# Substitutions in a minibinder against a gamma-butyrobetaine hydroxylase-like domain protein

The target, a gamma-butyrobetaine hydroxylase-like N-terminal domain-containing protein from Gammaproteobacteria: MKISPGLFSNMSHDLSSTVPRRLSVNQAKDCLTIDYAGDLRHPLPAEYLRVHSPSAEVRGHGKGQEVLQFGKRLVCIDSISKSGNYAIQIFFNDGHDSGIFTWDYLYDLGANYDSRWATYLECLNRAGQSRDPDTQIVKLV

The starting 65-residue minibinder: DEEALHAFRILFRELAETEDDFTEEERELLRSGKGMAIADSFVIDFENNRIIMYRRGREYSRPIQ

Computed backbone of the complex, before any changes:
Amino acid sequence: MKISPGLFSNMSHDLSSTVPRRLSVNQAKDCLTIDYAGDLRHPLPAEYLRVHSPSAEVRGHGKGQEVLQFGKRLVCIDSISKSGNYAIQIFFNDGHDSGIFTWDYLYDLGANYDSRWATYLECLNRAGQSRDPDTQIVKLV
Amino acid sequence: DEEALHAFRILFRELAETEDDFTEEERELLRSGKGMAIADSFVIDFENNRIIMYRRGREYSRPIQ
């Protein structure tokens, strides 16, 4: 492949880039699909994005103070906007809009979906919480 | 003005004022910035630098900037 110096002077020529080519939100508004180079495609459920939101409200104010998000099964994506050159802001229909998702974070979320989702479900179970918005499971000792 | 919704808000406002395909209820959603409620899907296409809204087999788009 022949590469013109002026076309690629300020970026690495790497087909495995974490920069998205296209973001798509489906009709149900419950999935963001991200297309990358090389026909790589990551479908990210809205709930998954919501409970892994990088906002201060979810991360808390220090290590070990992350706030477990629960009751989010029905959360959908209202809107998405670009946030600088390396991220998007996602607006969820439960009013959460403070999450700025970087390209690297979105790639990681897609690449590690199975393990992150399993960890989340385990955390819910240990806390006696549910994905359902009107359900609270009290753990008996 | 929230910059985060800027491109879609411009699109919705234009559609509310220029298109005949929407009901009055739908126009009100478009004017109030709630056009996503009536969209079938939406896309941010960085390769072509456009936002896209689909509704009833029609595509509406504008440049991201």

The site lay along two target strands. Binder residues 40 to 47 ran beside target residues R21 to Q27 and paired with them through backbone hydrogen bonds, while binder A4 and L5 lay near target S81 and F91. All structures were computed, and every effect on binding reflects a prediction model's assessment of the interface rather than a measurement. Each mutant was compared with the parent sequence, meaning the best design up to that point.

## The pairing strand and its loop

I44E gave a poorer predicted binder than the starting sequence. Binder I44, in the second strand, had formed a backbone hydrogen bond with target L23 and rested its side chain against L23 and I80. The mutant could not be placed reliably on the target, plausibly because a carboxylate is costly to bury between aliphatic residues.

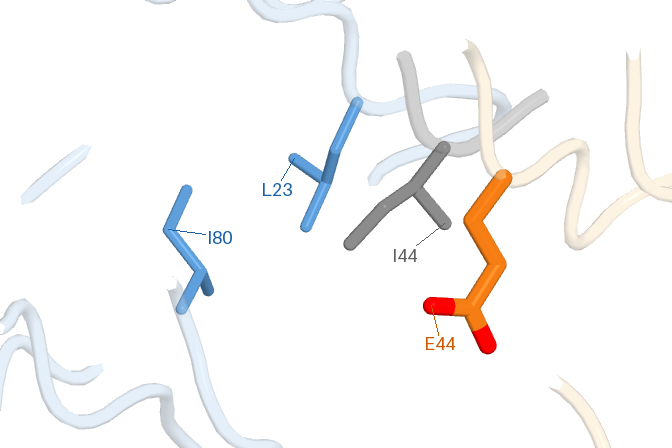
I44E beside target L23 and I80, with the old side chain in gray, the new one in orange and target residues in blue. Dashes in these pictures mark polar contacts in a single prediction; the discussion ignores those that don't recur across predictions.

V43E, one position earlier, left predicted binding about the same. The glutamate kept the valine's contacts with target R22 and S24 and added a salt bridge to R22. The ion pair may only have repaid the cost of desolvating its charges, and the valine was retained.

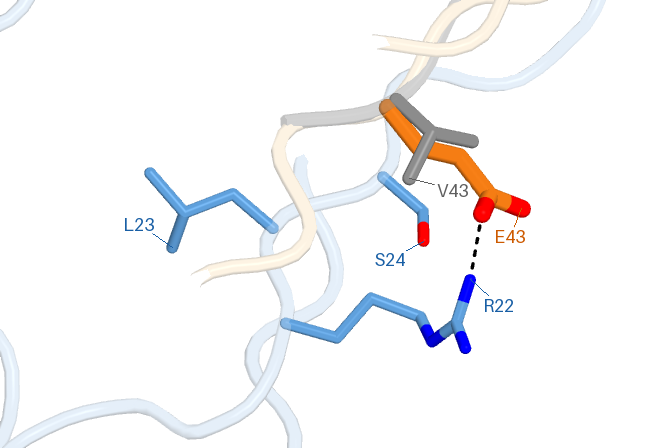
V43E with target R22, L23 and S24.

F42Y ranked level with the parent sequence and was not adopted. Like phenylalanine, tyrosine paired with the backbone of target V25 and lay against V25 and K29. It gained a hydrogen bond to the target D78 backbone but left S79, while binder M36 and I44 lost contact with target D78 and I80, respectively. These changes may have offset each other.

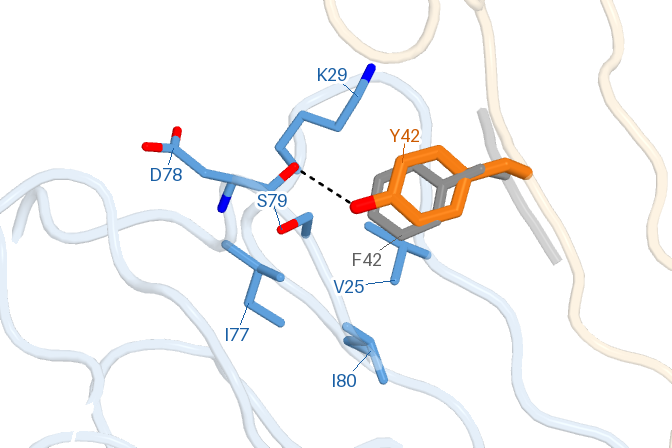
F42Y among target V25, K29, D78 and S79.

F46S was predicted to weaken binding. From the loop after the second strand, binder F46 had hydrogen-bonded to the target R21 backbone and contacted R21, L23, K82 and W103. No dependable pose emerged with serine, which is probably too small and polar to cover this largely nonpolar patch.

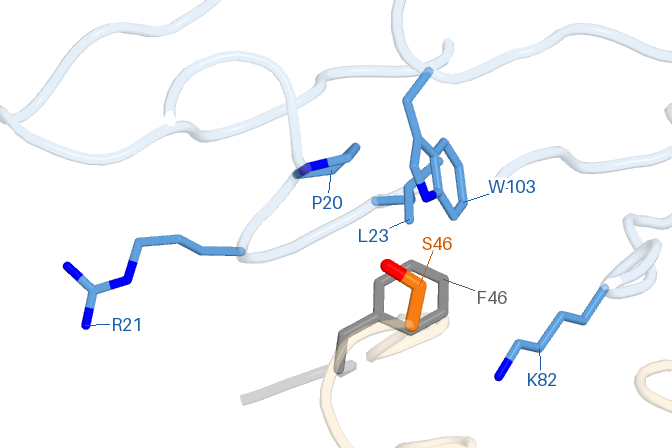
F46S with target P20, R21, L23, K82 and W103.

The triple mutant D40F+V43Y+F46L underperformed in silico. In the parent sequence, binder D40 paired with target Q27, V43 lay against target R22 and S24, and F46 occupied the patch around target W103. The mutant's binding mode was uncertain, so the loss could not be traced to a particular contact or substitution.

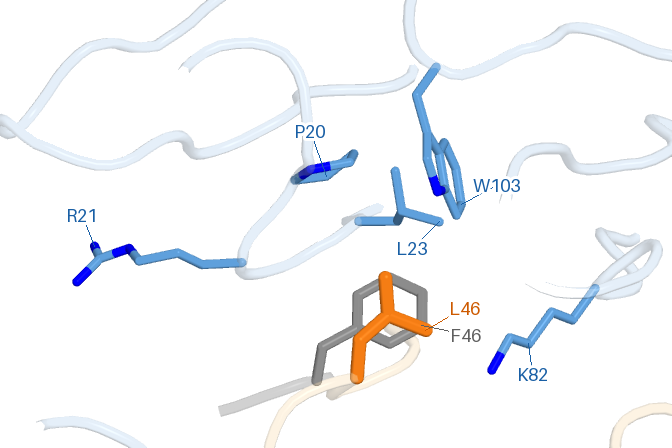
The F46L substitution of the triple mutant, with target P20, R21, L23, K82 and W103.

## The N-terminal strand and the surface around target K29

A4Y produced a better predicted binder and became the parent sequence. The alanine, in the binder's first strand, had offered only a backbone hydrogen bond to target S81, whereas tyrosine spread across I80, S81 and K82. The added packing likely outweighed the loss of that bond and of the contact between binder M36 and target D78.

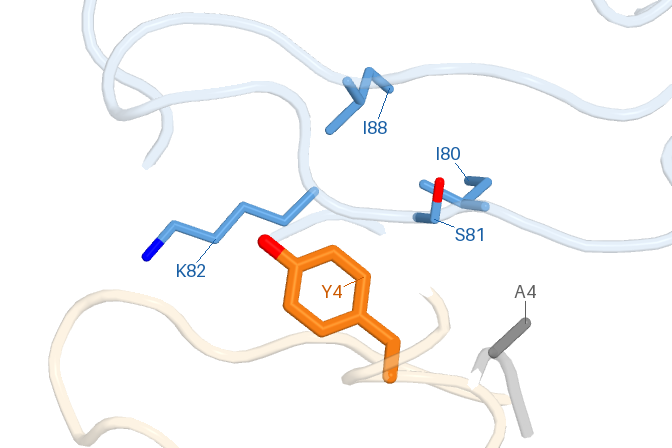
A4Y near target I80, S81, K82 and I88, with the old binder superimposed on the new pose.

On this background, F42Q ranked worse. Glutamine preserved the backbone bond to target V25 but not the ring's packing against V25 and K29, and binder I44 also parted from target I80. In this pose, a flexible polar side chain apparently could not stand in for the nonpolar surface of the ring.

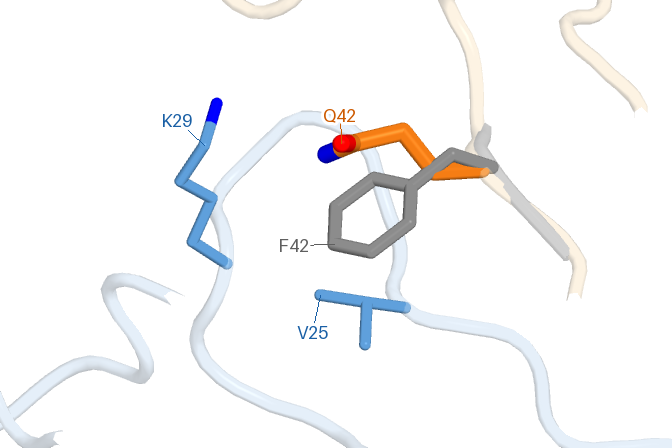
F42Q beside target V25 and K29.

M36E, in the binder's third helix, was less likely to bind, by the model. Both residues made a backbone hydrogen bond to target K29, and the glutamate additionally touched S79. The contacts did not account for the decline, although a negative charge close to target D78 may have been unfavorable.

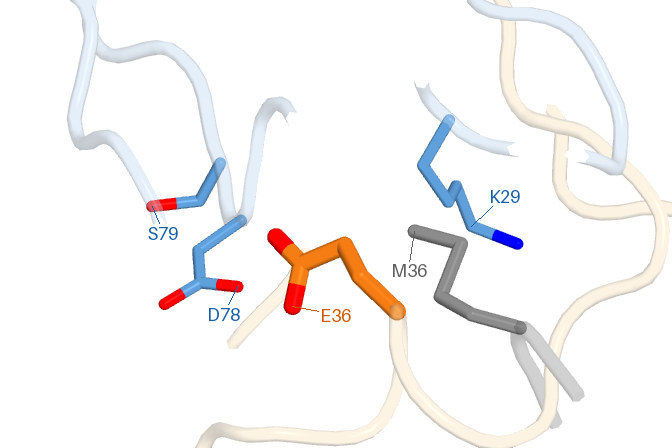
M36E with target K29, D78 and S79.

## The loop at target W103 and the surrounding contacts

F46L alone ranked far better than the parent sequence and was carried forward with A4Y. Leucine kept the backbone bond to target R21 and the packing against P20, L23 and W103, while giving up packing against R21. Elsewhere, binder D1 gained a backbone hydrogen bond with target K82. A smaller hydrophobic residue may have fitted the patch better and let the binder settle. The result suggested that the earlier triple mutant had suffered from D40F or V43Y, although it had also lacked Y4.

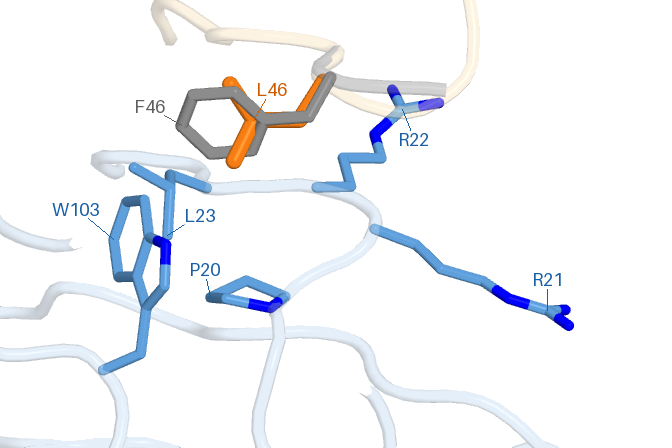
F46L with target P20, R21, R22, L23 and W103.

D1Q+Y4E+M36S was a poorer predicted binder. Binder D1 had paired with target K82 and Y4 had covered S81 and K82, but neither replacement held a stable contact, and the salt bridge from binder E3 to K82 disappeared. Binder S36 hydrogen-bonded to the target D78 backbone, and binder F42 and I44 gained some packing. Release of the N-terminal segment was a plausible cause, but the substitutions were not separated.

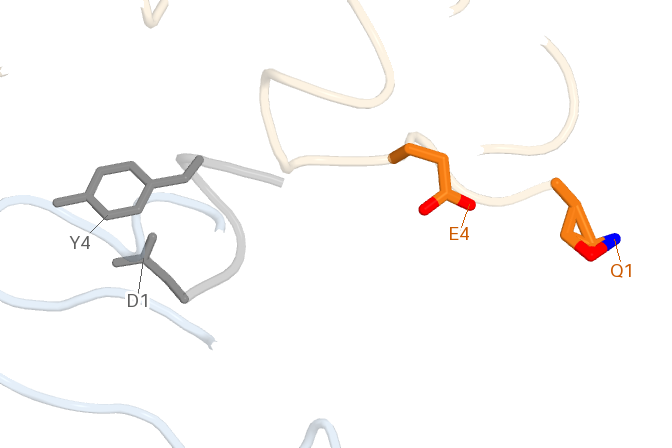
Y4E and D1Q, with the old binder superimposed on the new pose and no target residue near enough to be drawn.

E47Y made no appreciable difference in silico and was set aside. Either residue at this loop position paired with the backbone of target R21 and leaned against that arginine, although binder L46 lost contact with target L23 in the mutant. Position 47 seemed to contribute mainly through its main chain.

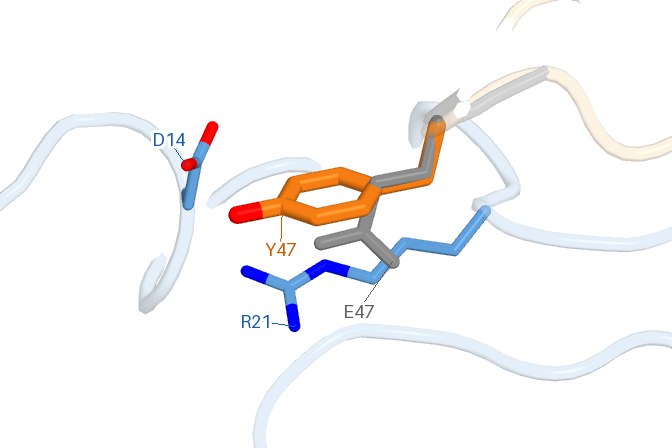
E47Y with target D14 and R21.

D1P+F42W+I52V ranked on a par with the parent sequence, which was kept. Tryptophan retained the phenylalanine's contacts and extended to target I77, S79 and I80. However, proline lost the backbone bond to target K82, and valine lost the marginal contact of I52 with target R22. Binder L46 also left target L23, and binder Y54 no longer hydrogen-bonded to R22. Broader packing at position 42 may have balanced these losses.

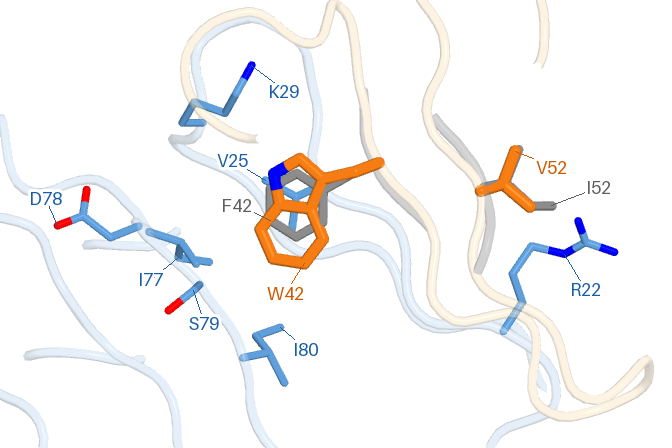
F42W and I52V with target R22, V25, K29 and I77 to I80.

With D1S, predicted binding was essentially unchanged, and D1 stayed in place. Serine maintained the backbone bond to target K82 without the aspartate's packing against it, which suggested that the acidic side chain added little.

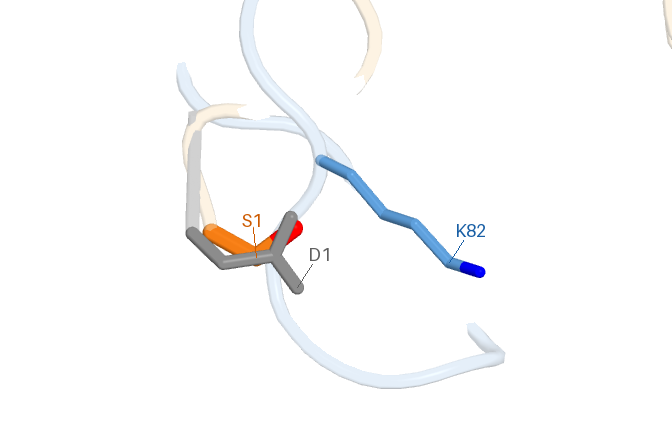
D1S beside target K82.

L46E was predicted to weaken binding greatly. Glutamate kept the backbone bond to target R21 and formed a salt bridge with K82, but it abandoned the leucine's contacts with P20, L23 and W103. The backbone bond between binder D1 and target K82 was lost too. Together with F46S, this pointed to a need for hydrophobic coverage that an ion pair could not meet.

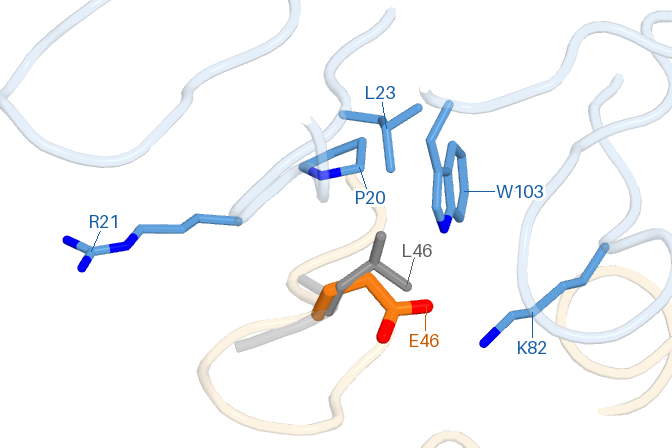
L46E with target P20, R21, L23, K82 and W103.

## The two target strands and the adjoining binder helices

Y4N+A7L+F42V outperformed the parent sequence in silico and replaced it. The pose shifted, and binder L7 in the first helix, where alanine had made no lasting contact, paired with the target I80 backbone and lay against I80, S81 and K82. N4 exchanged the tyrosine's packing for a hydrogen bond to target Q89, while V42 kept only the backbone bond to target V25.

Nearby, binder L5 left target S81 and took over the K82 backbone bond from D1, and binder E3 lost its salt bridge. Binder H6 hydrogen-bonded to S81, and binder F8 reached V25, perhaps making a ring at position 42 dispensable. The gain could not be assigned to any single substitution.

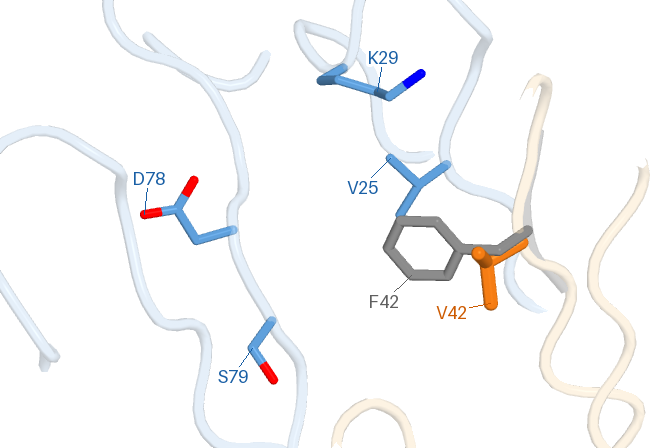
F42V with target V25, K29, D78 and S79.

V42Y+V43L+D45Q ranked far worse than the new parent sequence. Binder V42 had paired with target V25, V43 had contacted R22 and S24, and D45 had only grazed R21 and R22. The model found no convincing arrangement for the mutant. Tyrosine had been tolerated at position 42 in the starting pose and might now have competed with binder F8, but the other substitutions could equally have been responsible.

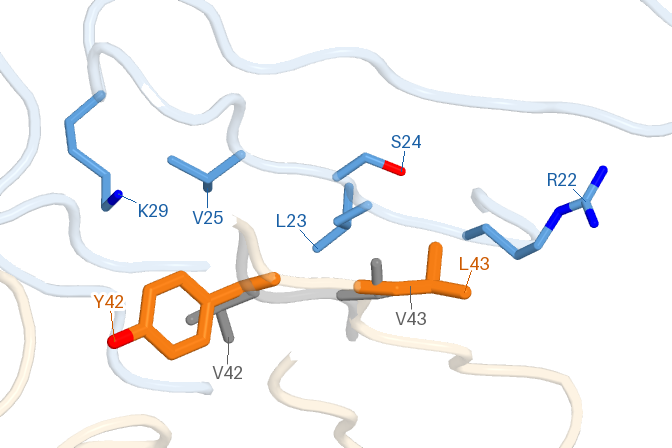
V42Y and V43L with target R22 to V25 and K29.

M36S made the design less likely to bind, by the model. In the shifted pose, methionine lay against target V25, K29 and D78, whereas serine made only a backbone hydrogen bond to K29. Binder L5 and H6 lost their hydrogen bonds to target K82 and S81, and L7 lost its packing against I80, although H6 gained contact with target F91. The long nonpolar side chain probably helped to brace this pose.

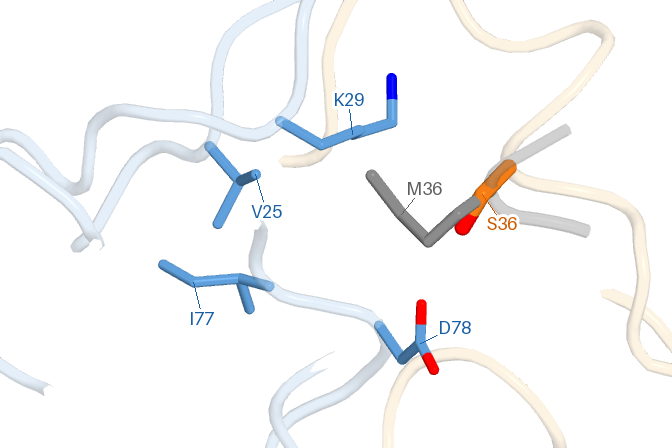
M36S with target V25, K29, I77 and D78.

S41E was predicted to be neutral and was not retained. The contact made by this second-strand residue moved from target N26 to S24, consistent with a peripheral position that could accommodate a charge.

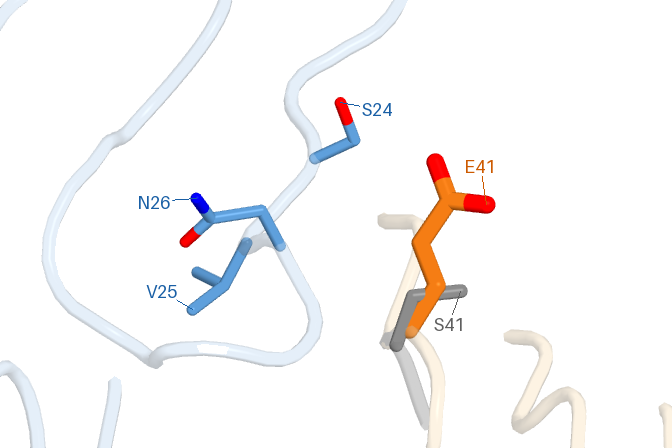
S41E with target S24, V25 and N26.

## The interface as a whole

The best design carried A4N+A7L+F42V+F46L relative to the start. It was a far better predicted binder than the starting sequence, and its interface was modelled with confidence.

Its sequence: DEENLHLFRILFRELAETEDDFTEEERELLRSGKGMAIADSVVIDLENNRIIMYRRGREYSRPIQ

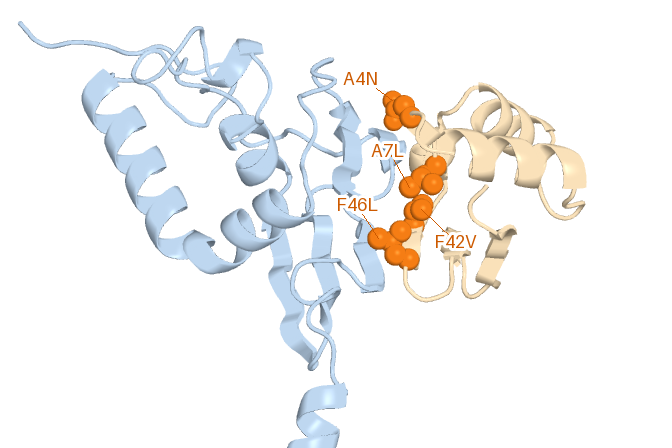
The final complex, with the target in pale blue, the binder in pale orange and side chains that differ from the start as orange spheres.

The predictions favored a binder that paired its backbone with both target strands, using residues 40 to 47 along target R21 to Q27 and residues 5 to 8 along target I80 to K82. Hydrophobic side chains appeared to anchor this arrangement. The preferred residues were isoleucine at position 44 against target L23 and I80, leucine over phenylalanine at 46 against P20, L23 and W103, and methionine at 36 near V25 and K29. Nonpolar cover of target I80 to K82 was also favored, supplied by binder Y4 or, in the shifted pose, by L7 and F8. Position 42 suited an aromatic residue in the original pose and accepted valine alongside N4 and L7.

Binder positions 1, 41, 43 and 47 tolerated the single substitutions tried, and new salt bridges brought no predicted gain. By the model, the choices to avoid were glutamate at 36, 44 or 46, serine at 36 or 46, and glutamine at 42, each of which put a polar side chain in place of a nonpolar one.